Researcher: The surface this binder covers is a helix and the loop after it, flanked by a second helical patch and a stretch near the start of the chain. It belongs to a LuxR family transcriptional regulator from Ktedonobacteria.

The target sequence is: MNRKKEITKAYKERRASGGVYTITNTQNGKYLLGHAADLNSVRNRFQFAQTTGLVVHPKMKQDWEQQGPQAFKLEILEELEPQPGQNASEFLADLKMLEELWQDKLELQKAY

The starting design, a helical minibinder of 93 residues, is: SEKEILEGAFDKILSTLRNIFGFPEEVLFKTVESIVAILYNFVKAGLDLSILKDELREDLEYTKAEVGLSEEKFDKVLDKAVEEIKETAKKMQ

In silico complex, binder last:
Amino acid sequence: MNRKKEITKAYKERRASGGVYTITNTQNGKYLLGHAADLNSVRNRFQFAQTTGLVVHPKMKQDWEQQGPQAFKLEILEELEPQPGQNASEFLADLKMLEELWQDKLELQKAY
Amino acid sequence: SEKEILEGAFDKILSTLRNIFGFPEEVLFKTVESIVAILYNFVKAGLDLSILKDELREDLEYTKAEVGLSEEKFDKVLDKAVEEIKETAKKMQ
């Protein structure tokens, strides 16, 4: 197995379940709440944003530029896996509902 | 610089997909960011080019469902993303 094939295989094998997450500005406590069907995609996007300096979401642009990407942290609030036989639209609906439940627990004034 | 190259890729992909998609800006933005993040991983992790389209298809499966793209439109999105990833990867190497 060549090196590129090994790296490609390892990348694919890192896929995780879906869930609900926050990206929080540690300087002011503001947060972006979201859901994703693949949390590894979110982790990869966040790592990409921190490494390159490209903002992870436009709602955060001013703070991202003023305080820097390292002021922010990604946290997984809850993981969810699709149920057997569940189609993509049904899973996305469950994730949206889960996000709404988490939104009720968070301070709305601190939302981006 | 690497950031400028990635910003250019982001803007070009965003413009291209905005003209194809008629869906909310939030979904469009995270779709383009996912594509650019895959581009970045391709360059840094040495991902095999032969699996690029399949990798994008897997990563964007839930985006396809969320937007309601036909198979034909989704395939065109994947082809455009592959084209931009390959072109940008040359600039970064």
């Amino acid at each position: 197995m060549n090196r590129k094939k090994e790296i490609t295989k390892a990348y694919k094998e890192r896929r995780a379940s879906g869930g609900v997450y926050t990206i929080t500005n540690t300087q002011n406590g503001k947060y972006l709440l979201g859901h994703a069907a693949d949390l590894n995609s979110v982790r990869n996007r966040f790592q990409f944003a921190q490494t390159t300096g490209l903002v992870v979401h436009p709602k955060m642009k001013q703070d991202w530029e003023q305080q820097g990407p390292q002021a922010f942290k990604l946290e997984i609030l809850e993981e969810l896996e699709p149920q057997p036989g569940q189609n993509a639209s049904e899973f996305l609906a469950d994730l949206k509902m889960l996000e709404e439940l988490w939104q009720d627990k968070l301070e709305l004034q601190k939302a981006y | 610089s690497e950031k400028e190259i990635l910003e250019g890729a982001f803007d070009k992909i965003l413009s291209t997909l905005r003209n194809i998609f008629g869906f909310p800006e939030e979904v469009l933005f995270k779709t383009v960011e996912s594509i650019v993040a895959i581009l970045y991983n391709f360059v840094k992790a040495g991902l095999d080019l032969s699996i690029l389209k399949d990798e994008l298809r897997e990563d964007l499966e839930y985006t396809k469902a969320e937007v309601g793209l036909s198979e034909e439109k989704f395939d065109k999105v994947l082809d455009k993303a592959v084209e931009e990833i390959k072109e940008t990867a040359k600039k970064m190497q």

How do the two meet?

Modeller: The structures and every shift in binding come from computation, not from measurement. The binder's second helix lies across target Arg45, Phe48, Thr51 and Thr52 and reaches the loop holding Val56, His57 and Pro58. Its first helix meets target Phe48, Thr52 and Leu54. On its third, Tyr62 sits against target Ala37, Ala88, Phe91 and Leu92.

Researcher: The first trial is Lys30Asn, on the binder's second helix. How does it fare?

Modeller: It ranks far better than the start. Lysine only grazes target Arg45, whereas asparagine rests against it, plausibly because a shorter, neutral side chain avoids repelling the arginine. Binder Leu6 also gains target Leu54 and binder Glu66 gains target Leu92, although the hydrogen bond to target His57 and a salt bridge to target Arg15 go. This becomes the running best.

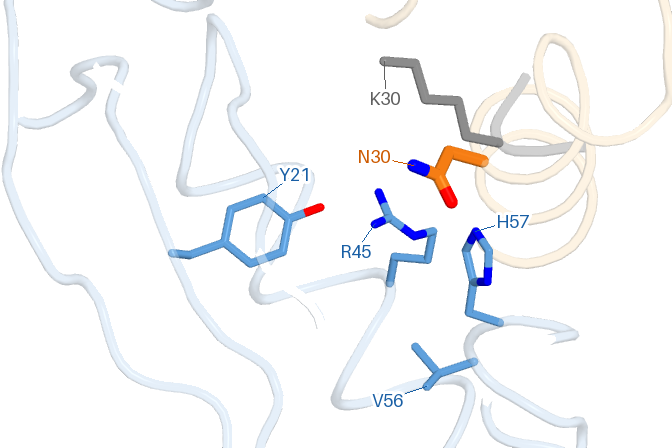
Lys30Asn, with the old side chain gray, the new one orange, and target Tyr21, Arg45, Val56 and His57 blue. These views use one predicted model apiece and draw its polar contacts as dashes; the text counts only contacts that most of the models share.

Researcher: What about Asn30Ser at the same position?

Modeller: That scores far below the running best. Serine only brushes target Arg45 and His57, and binder Leu6 loses target Leu54. Neutrality alone seems insufficient, as serine may be too short to settle against the arginine. Asn30 stays.

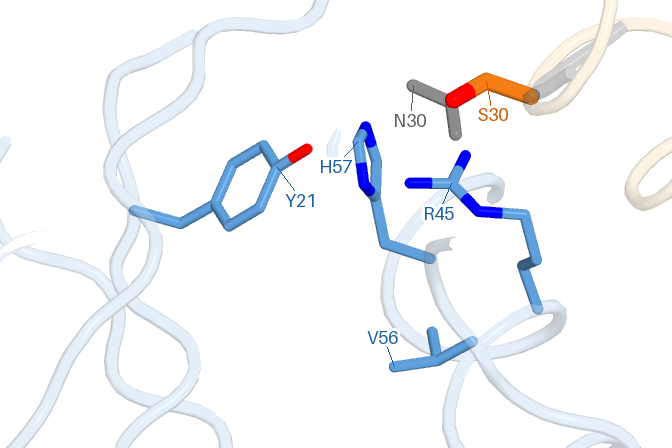
Asn30Ser beside target Tyr21, Arg45, Val56 and His57.

Researcher: And Tyr40Met, further along that helix?

Modeller: The predicted effect is strongly negative, so Tyr40 is kept. Its ring lies against target Phe48, Thr51 and Thr52. The methionine variant cannot be placed reliably, leaving its contacts unknown, but a flexible chain may be a poor substitute for a broad aromatic face.

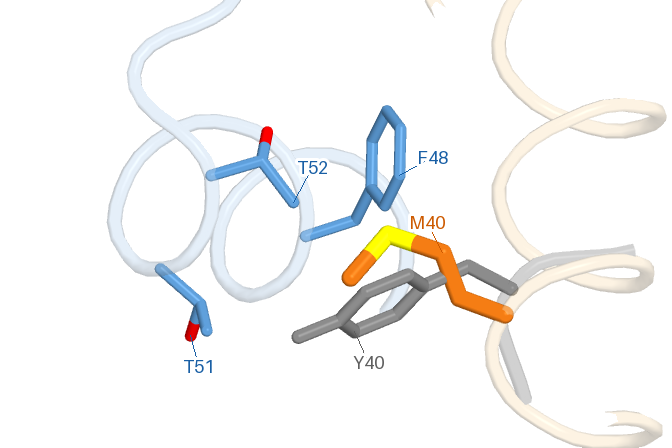
Tyr40Met laid onto the earlier design's pose, with target Phe48, Thr51 and Thr52.

Researcher: How do Glu33Lys and Val67Leu do together?

Modeller: They come out behind in the prediction and are dropped. Binder Glu33 rests against target Arg45 and Phe48, while lysine only skims those residues, Leu54 and Val55. Contacts with target Thr52 and Leu92 are lost elsewhere, though binder Ser34 gains a hydrogen bond to Arg45. Position 67, on the third helix, has no consistent target contact either way. Repulsion from the arginine is plausible, but the two mutations are not separated.

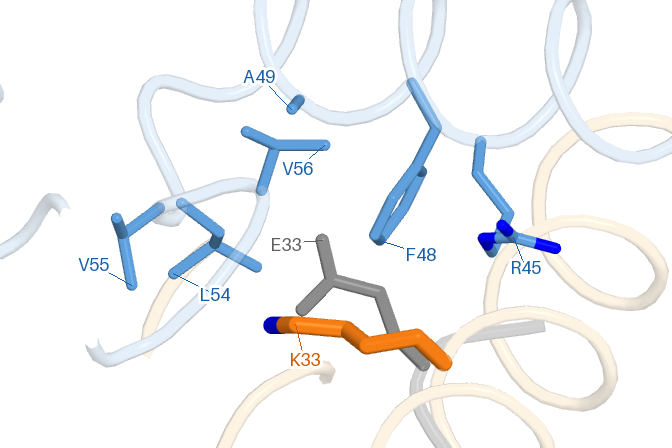
Glu33Lys among target Arg45, Phe48, Leu54, Val55 and Val56.

Researcher: What does Glu33Leu do on its own?

Modeller: It is expected to help. Leucine keeps the contacts with target Arg45 and Phe48 and adds Val56. A nonpolar side chain probably suits this patch, since even arginine has a hydrocarbon stem. Binder Lys3 also reaches target Gly53, and binder Glu26 regains its hydrogen bond to target His57. Leu33 joins Asn30 in the running best.

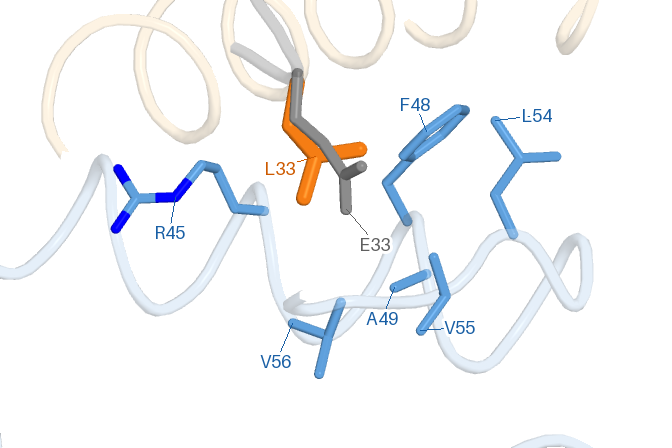
Glu33Leu among target Arg45, Phe48, Leu54, Val55 and Val56.

Researcher: One helical turn along the binder, what happens with Ala37Ile?

Modeller: It ranks far worse. Alanine sits against target Phe48, and isoleucine touches Arg45 as well. However, binder Leu33, Ser34 and Tyr40 lose their packing against target Val56, Arg45 and Thr51, respectively. The extra bulk seems to disturb the fit of its neighbours, and alanine remains.

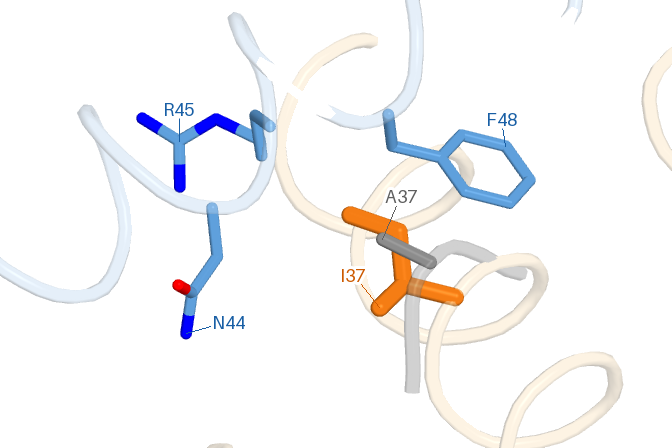
Binder Ala37Ile facing target Asn44, Arg45 and Phe48.

Researcher: How about Ser34Arg?

Modeller: That is expected to hurt a great deal. Binder Ser34 nestles against target Arg45 and hydrogen bonds to it. Arginine keeps the contact but replaces the bond with two positive charges close together, a likely penalty. Binder Asn30 also loses Arg45, and binder Leu6 loses target Thr52 and Leu54. New contacts with target Val55 and Thr8 do not compensate, so serine stays.

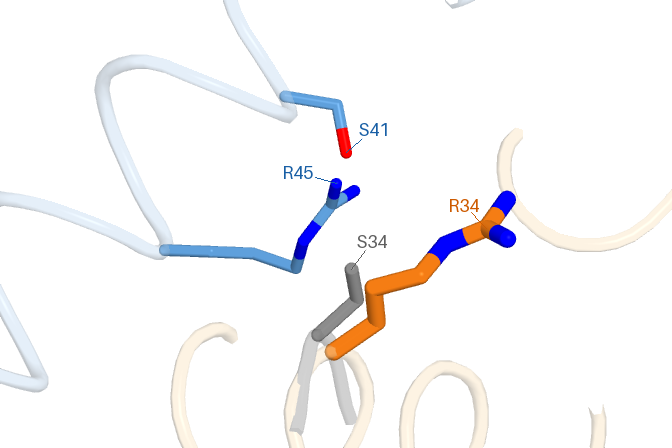
Ser34Arg next to target Ser41 and Arg45.

Researcher: What is the prediction for Phe29His, earlier in the second helix?

Modeller: It scores below the running best and is set aside. Phenylalanine spans target Val56, His57 and Pro58. Histidine keeps only Pro58 of these and makes a hydrogen bond to the backbone of target Val55, while binder Glu26 loses its bond to His57. Broad nonpolar cover appears to be worth more on this loop than the new polar contact.

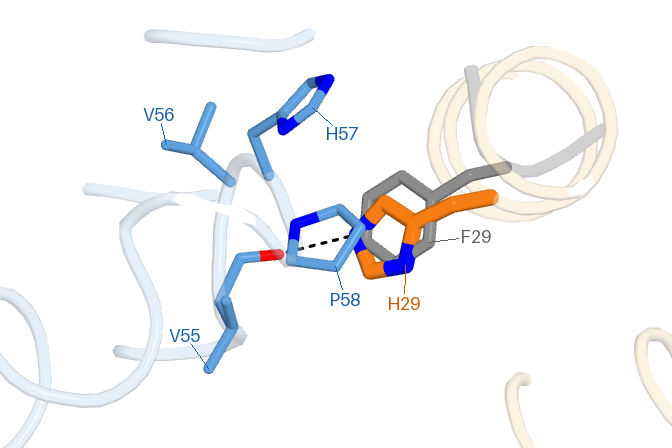
Phe29His at target Val55, Val56, His57 and Pro58.

Researcher: And Phe29Ile combined with Tyr62Trp?

Modeller: The predicted effect is negative, and neither is kept. Isoleucine holds target His57 and Pro58 but misses Val56. Tryptophan meets the same target residues as tyrosine: Ala37, Ala88, Phe91 and Leu92. The binder shifts position, losing contacts at target Leu54, Arg45 and Thr51. Either change in shape could be responsible.

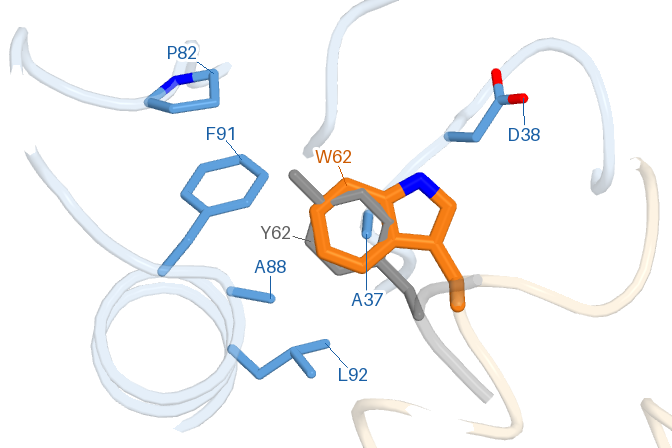
Tyr62Trp with target Ala37, Ala88, Phe91 and Leu92.

Researcher: What comes of pairing Asn30Tyr with Ser34Tyr?

Modeller: The pair ranks worse. Both rings keep contact with target Arg45, with binder Tyr30 adding target His57 and binder Tyr34 adding target Ser41. But the serine's hydrogen bond to Arg45 disappears, as does the salt bridge from binder Glu55 to target Lys12. Those losses may outweigh the added surface, though neither mutation can be singled out. Asn30 and Ser34 remain.

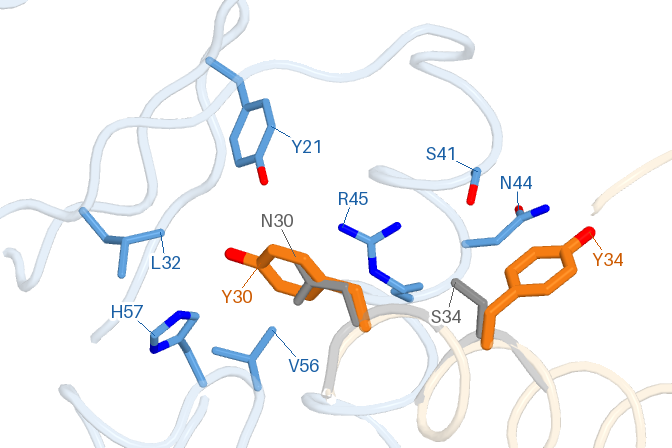
Asn30Tyr and Ser34Tyr near target Ser41, Arg45 and His57.

Researcher: Back at binder position 37, how does Ala37Met compare?

Modeller: It comes out behind the running best in the prediction. Methionine reaches target Asn44 and Arg45 in addition to Phe48. Yet, as with isoleucine, binder Ser34 fits less closely against Arg45 and binder Tyr40 loses target Thr51. The salt bridge to target Lys12 also goes. Flexibility may make methionine less disruptive than isoleucine, but the space seems to suit alanine, which stays.

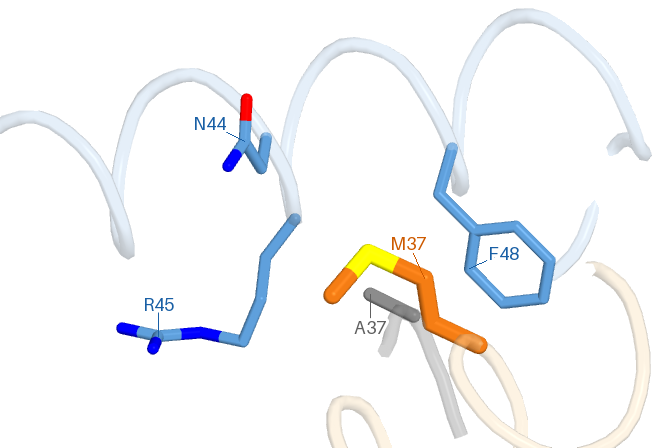
Binder Ala37Met facing target Asn44, Arg45 and Phe48.

Researcher: On the third helix, what about Glu55Leu with Tyr62Val?

Modeller: Together they are expected to hurt, so neither carries forward. Binder Glu55 touches target Thr8 and forms the salt bridge with Lys12, while leucine meets target Tyr11 instead. Valine retains target Ala37 and Leu92 but falls short of Ala88 and Phe91. Binder Glu26 also loses target His57. The missing charge pair, the reduced nonpolar cover or both could explain it.

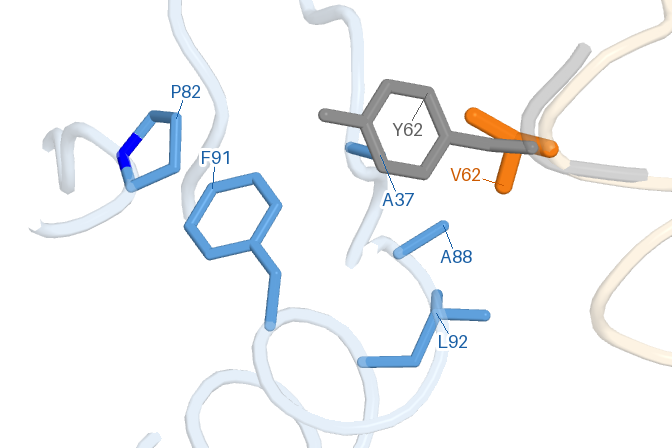
Tyr62Val with target Ala37, Ala88, Phe91 and Leu92.

Researcher: How does Phe29Met fare?

Modeller: It falls far behind in the prediction. Of target Val56, His57 and Pro58, methionine keeps only the proline. The binder's first helix also trades contacts: Leu6 leaves target Thr52 and Leu54, which binder Lys3 and Phe10 take up. Histidine, isoleucine and methionine all miss Val56, suggesting that the phenyl ring fits this loop particularly well. Phe29 is retained.

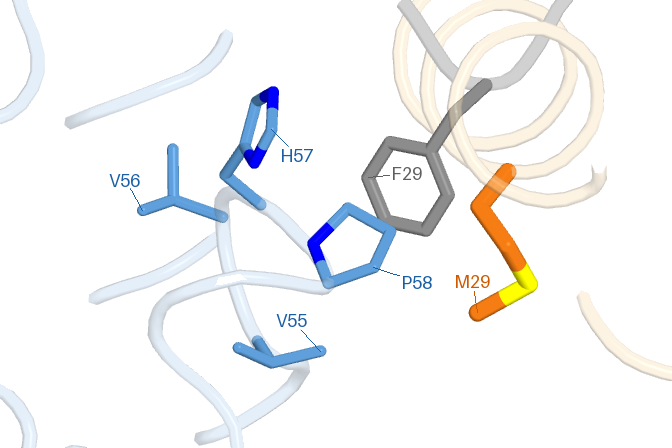
Phe29Met at target Val55, Val56, His57 and Pro58.

Researcher: What about Glu61Arg on the third helix, with Ile85Leu on the fourth?

Modeller: The predicted effect is positive, and both enter the running best. Binder Glu61 has no lasting target contact, whereas arginine forms a salt bridge with target Asp38. Neither residue at binder position 85 engages the target steadily. Binder Asn41 gains a hydrogen bond to target Asn44, while binder Tyr62 loses target Leu92 and binder Glu26 loosens against target His57. The charge pairing makes chemical sense, but this trial cannot assign the credit.

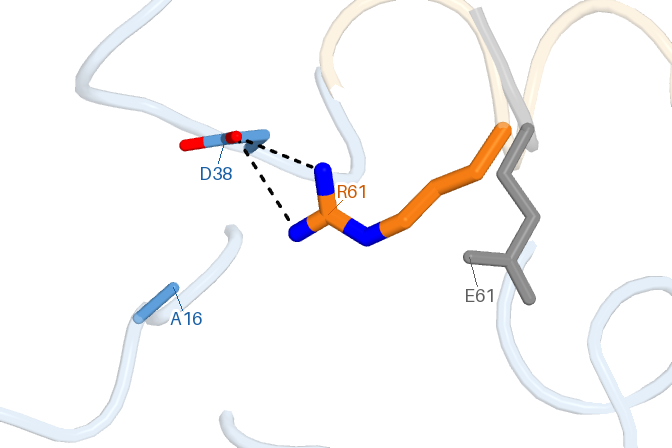
Glu61Arg near target Ala16 and Asp38.

Researcher: And Ser34Trp with Val36Trp, on the second helix?

Modeller: That variant scores far below the running best and is discarded. Beforehand, binder Ser34 hydrogen bonds to target Ser41 and Arg45, and binder Val36 lies against target Phe48. With the tryptophans, no dependable arrangement of the complex emerges. Crowding is a reasonable guess, but there are no trustworthy new contacts to confirm it.

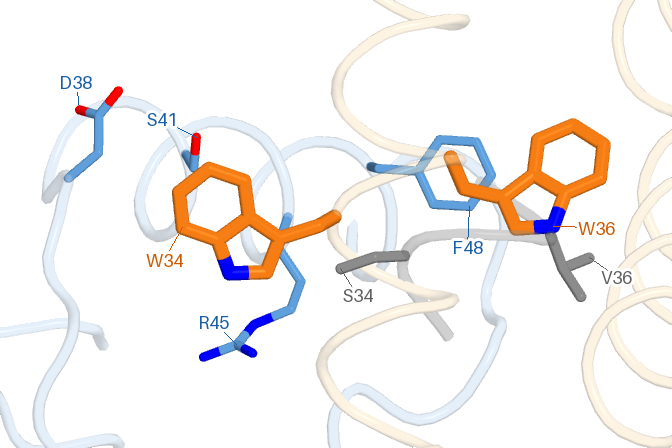
Ser34Trp and Val36Trp with target Asp38, Ser41, Arg45 and Phe48.

Researcher: What happens with Arg61Glu, leaving Leu85 in place?

Modeller: It ranks about the same, so the running best keeps Arg61. The salt bridge to target Asp38 vanishes, glutamate finds no regular partner, and binder Tyr62 recovers target Leu92. The bridge therefore seems to add little overall. That points toward Ile85Leu as the source of the earlier gain, which its contacts do not explain.

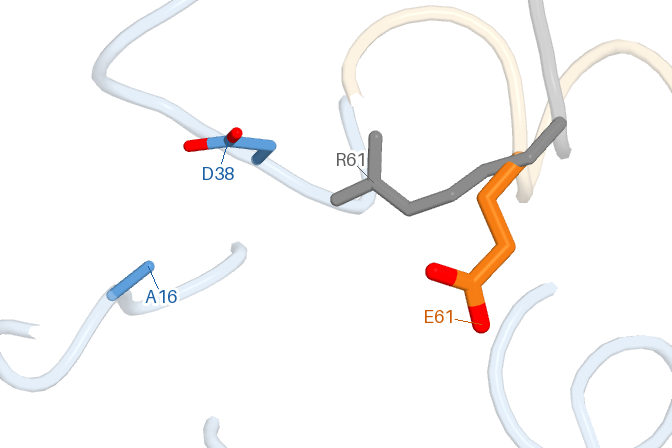
Arg61Glu near target Ala16 and Asp38.

Researcher: Which design is best overall?

Modeller: The one carrying Lys30Asn, Glu33Leu, Glu61Arg and Ile85Leu. It ranks far better than the start, and its interface is predicted with confidence.

Its sequence is: SEKEILEGAFDKILSTLRNIFGFPEEVLFNTVLSIVAILYNFVKAGLDLSILKDELREDLRYTKAEVGLSEEKFDKVLDKAVEELKETAKKMQ

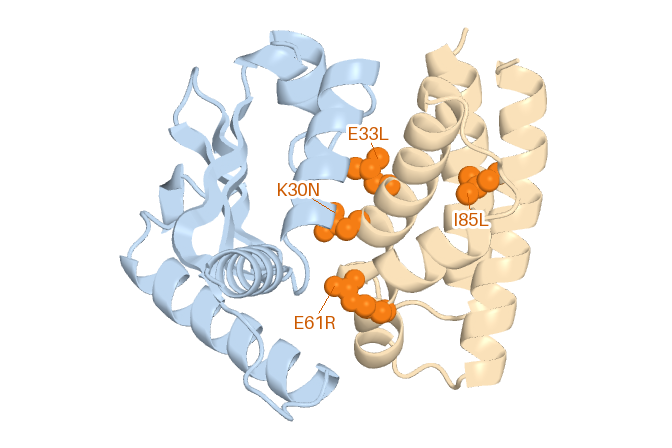
The whole final complex, with the target pale blue, the binder pale orange and the side chains that differ from the start as orange spheres.

Researcher: So what does this target want from a binder?

Modeller: The predictions favor a helix fitted closely around target Arg45 and Phe48, with an aromatic residue toward each end: binder Phe29 on the target loop from Val55 to Pro58, and binder Tyr40 over target Phe48, Thr51 and Thr52. Between them, the preferred binder residues are a neutral, polar Asn30, a nonpolar Leu33, a small, hydrogen-bonding Ser34 and a compact Ala37. Binder Val36 and Tyr62 supply further nonpolar contact and Leu85 appears useful, though the evidence for these is less direct. The salt bridge to target Asp38 looks optional.

The predictions argue against positive charge near target Arg45, bulk at binder positions 34 and 37, and giving up the rings of Phe29 and Tyr40. A larger side chain can touch more of this target and still rank worse when its neighbours lose their fit.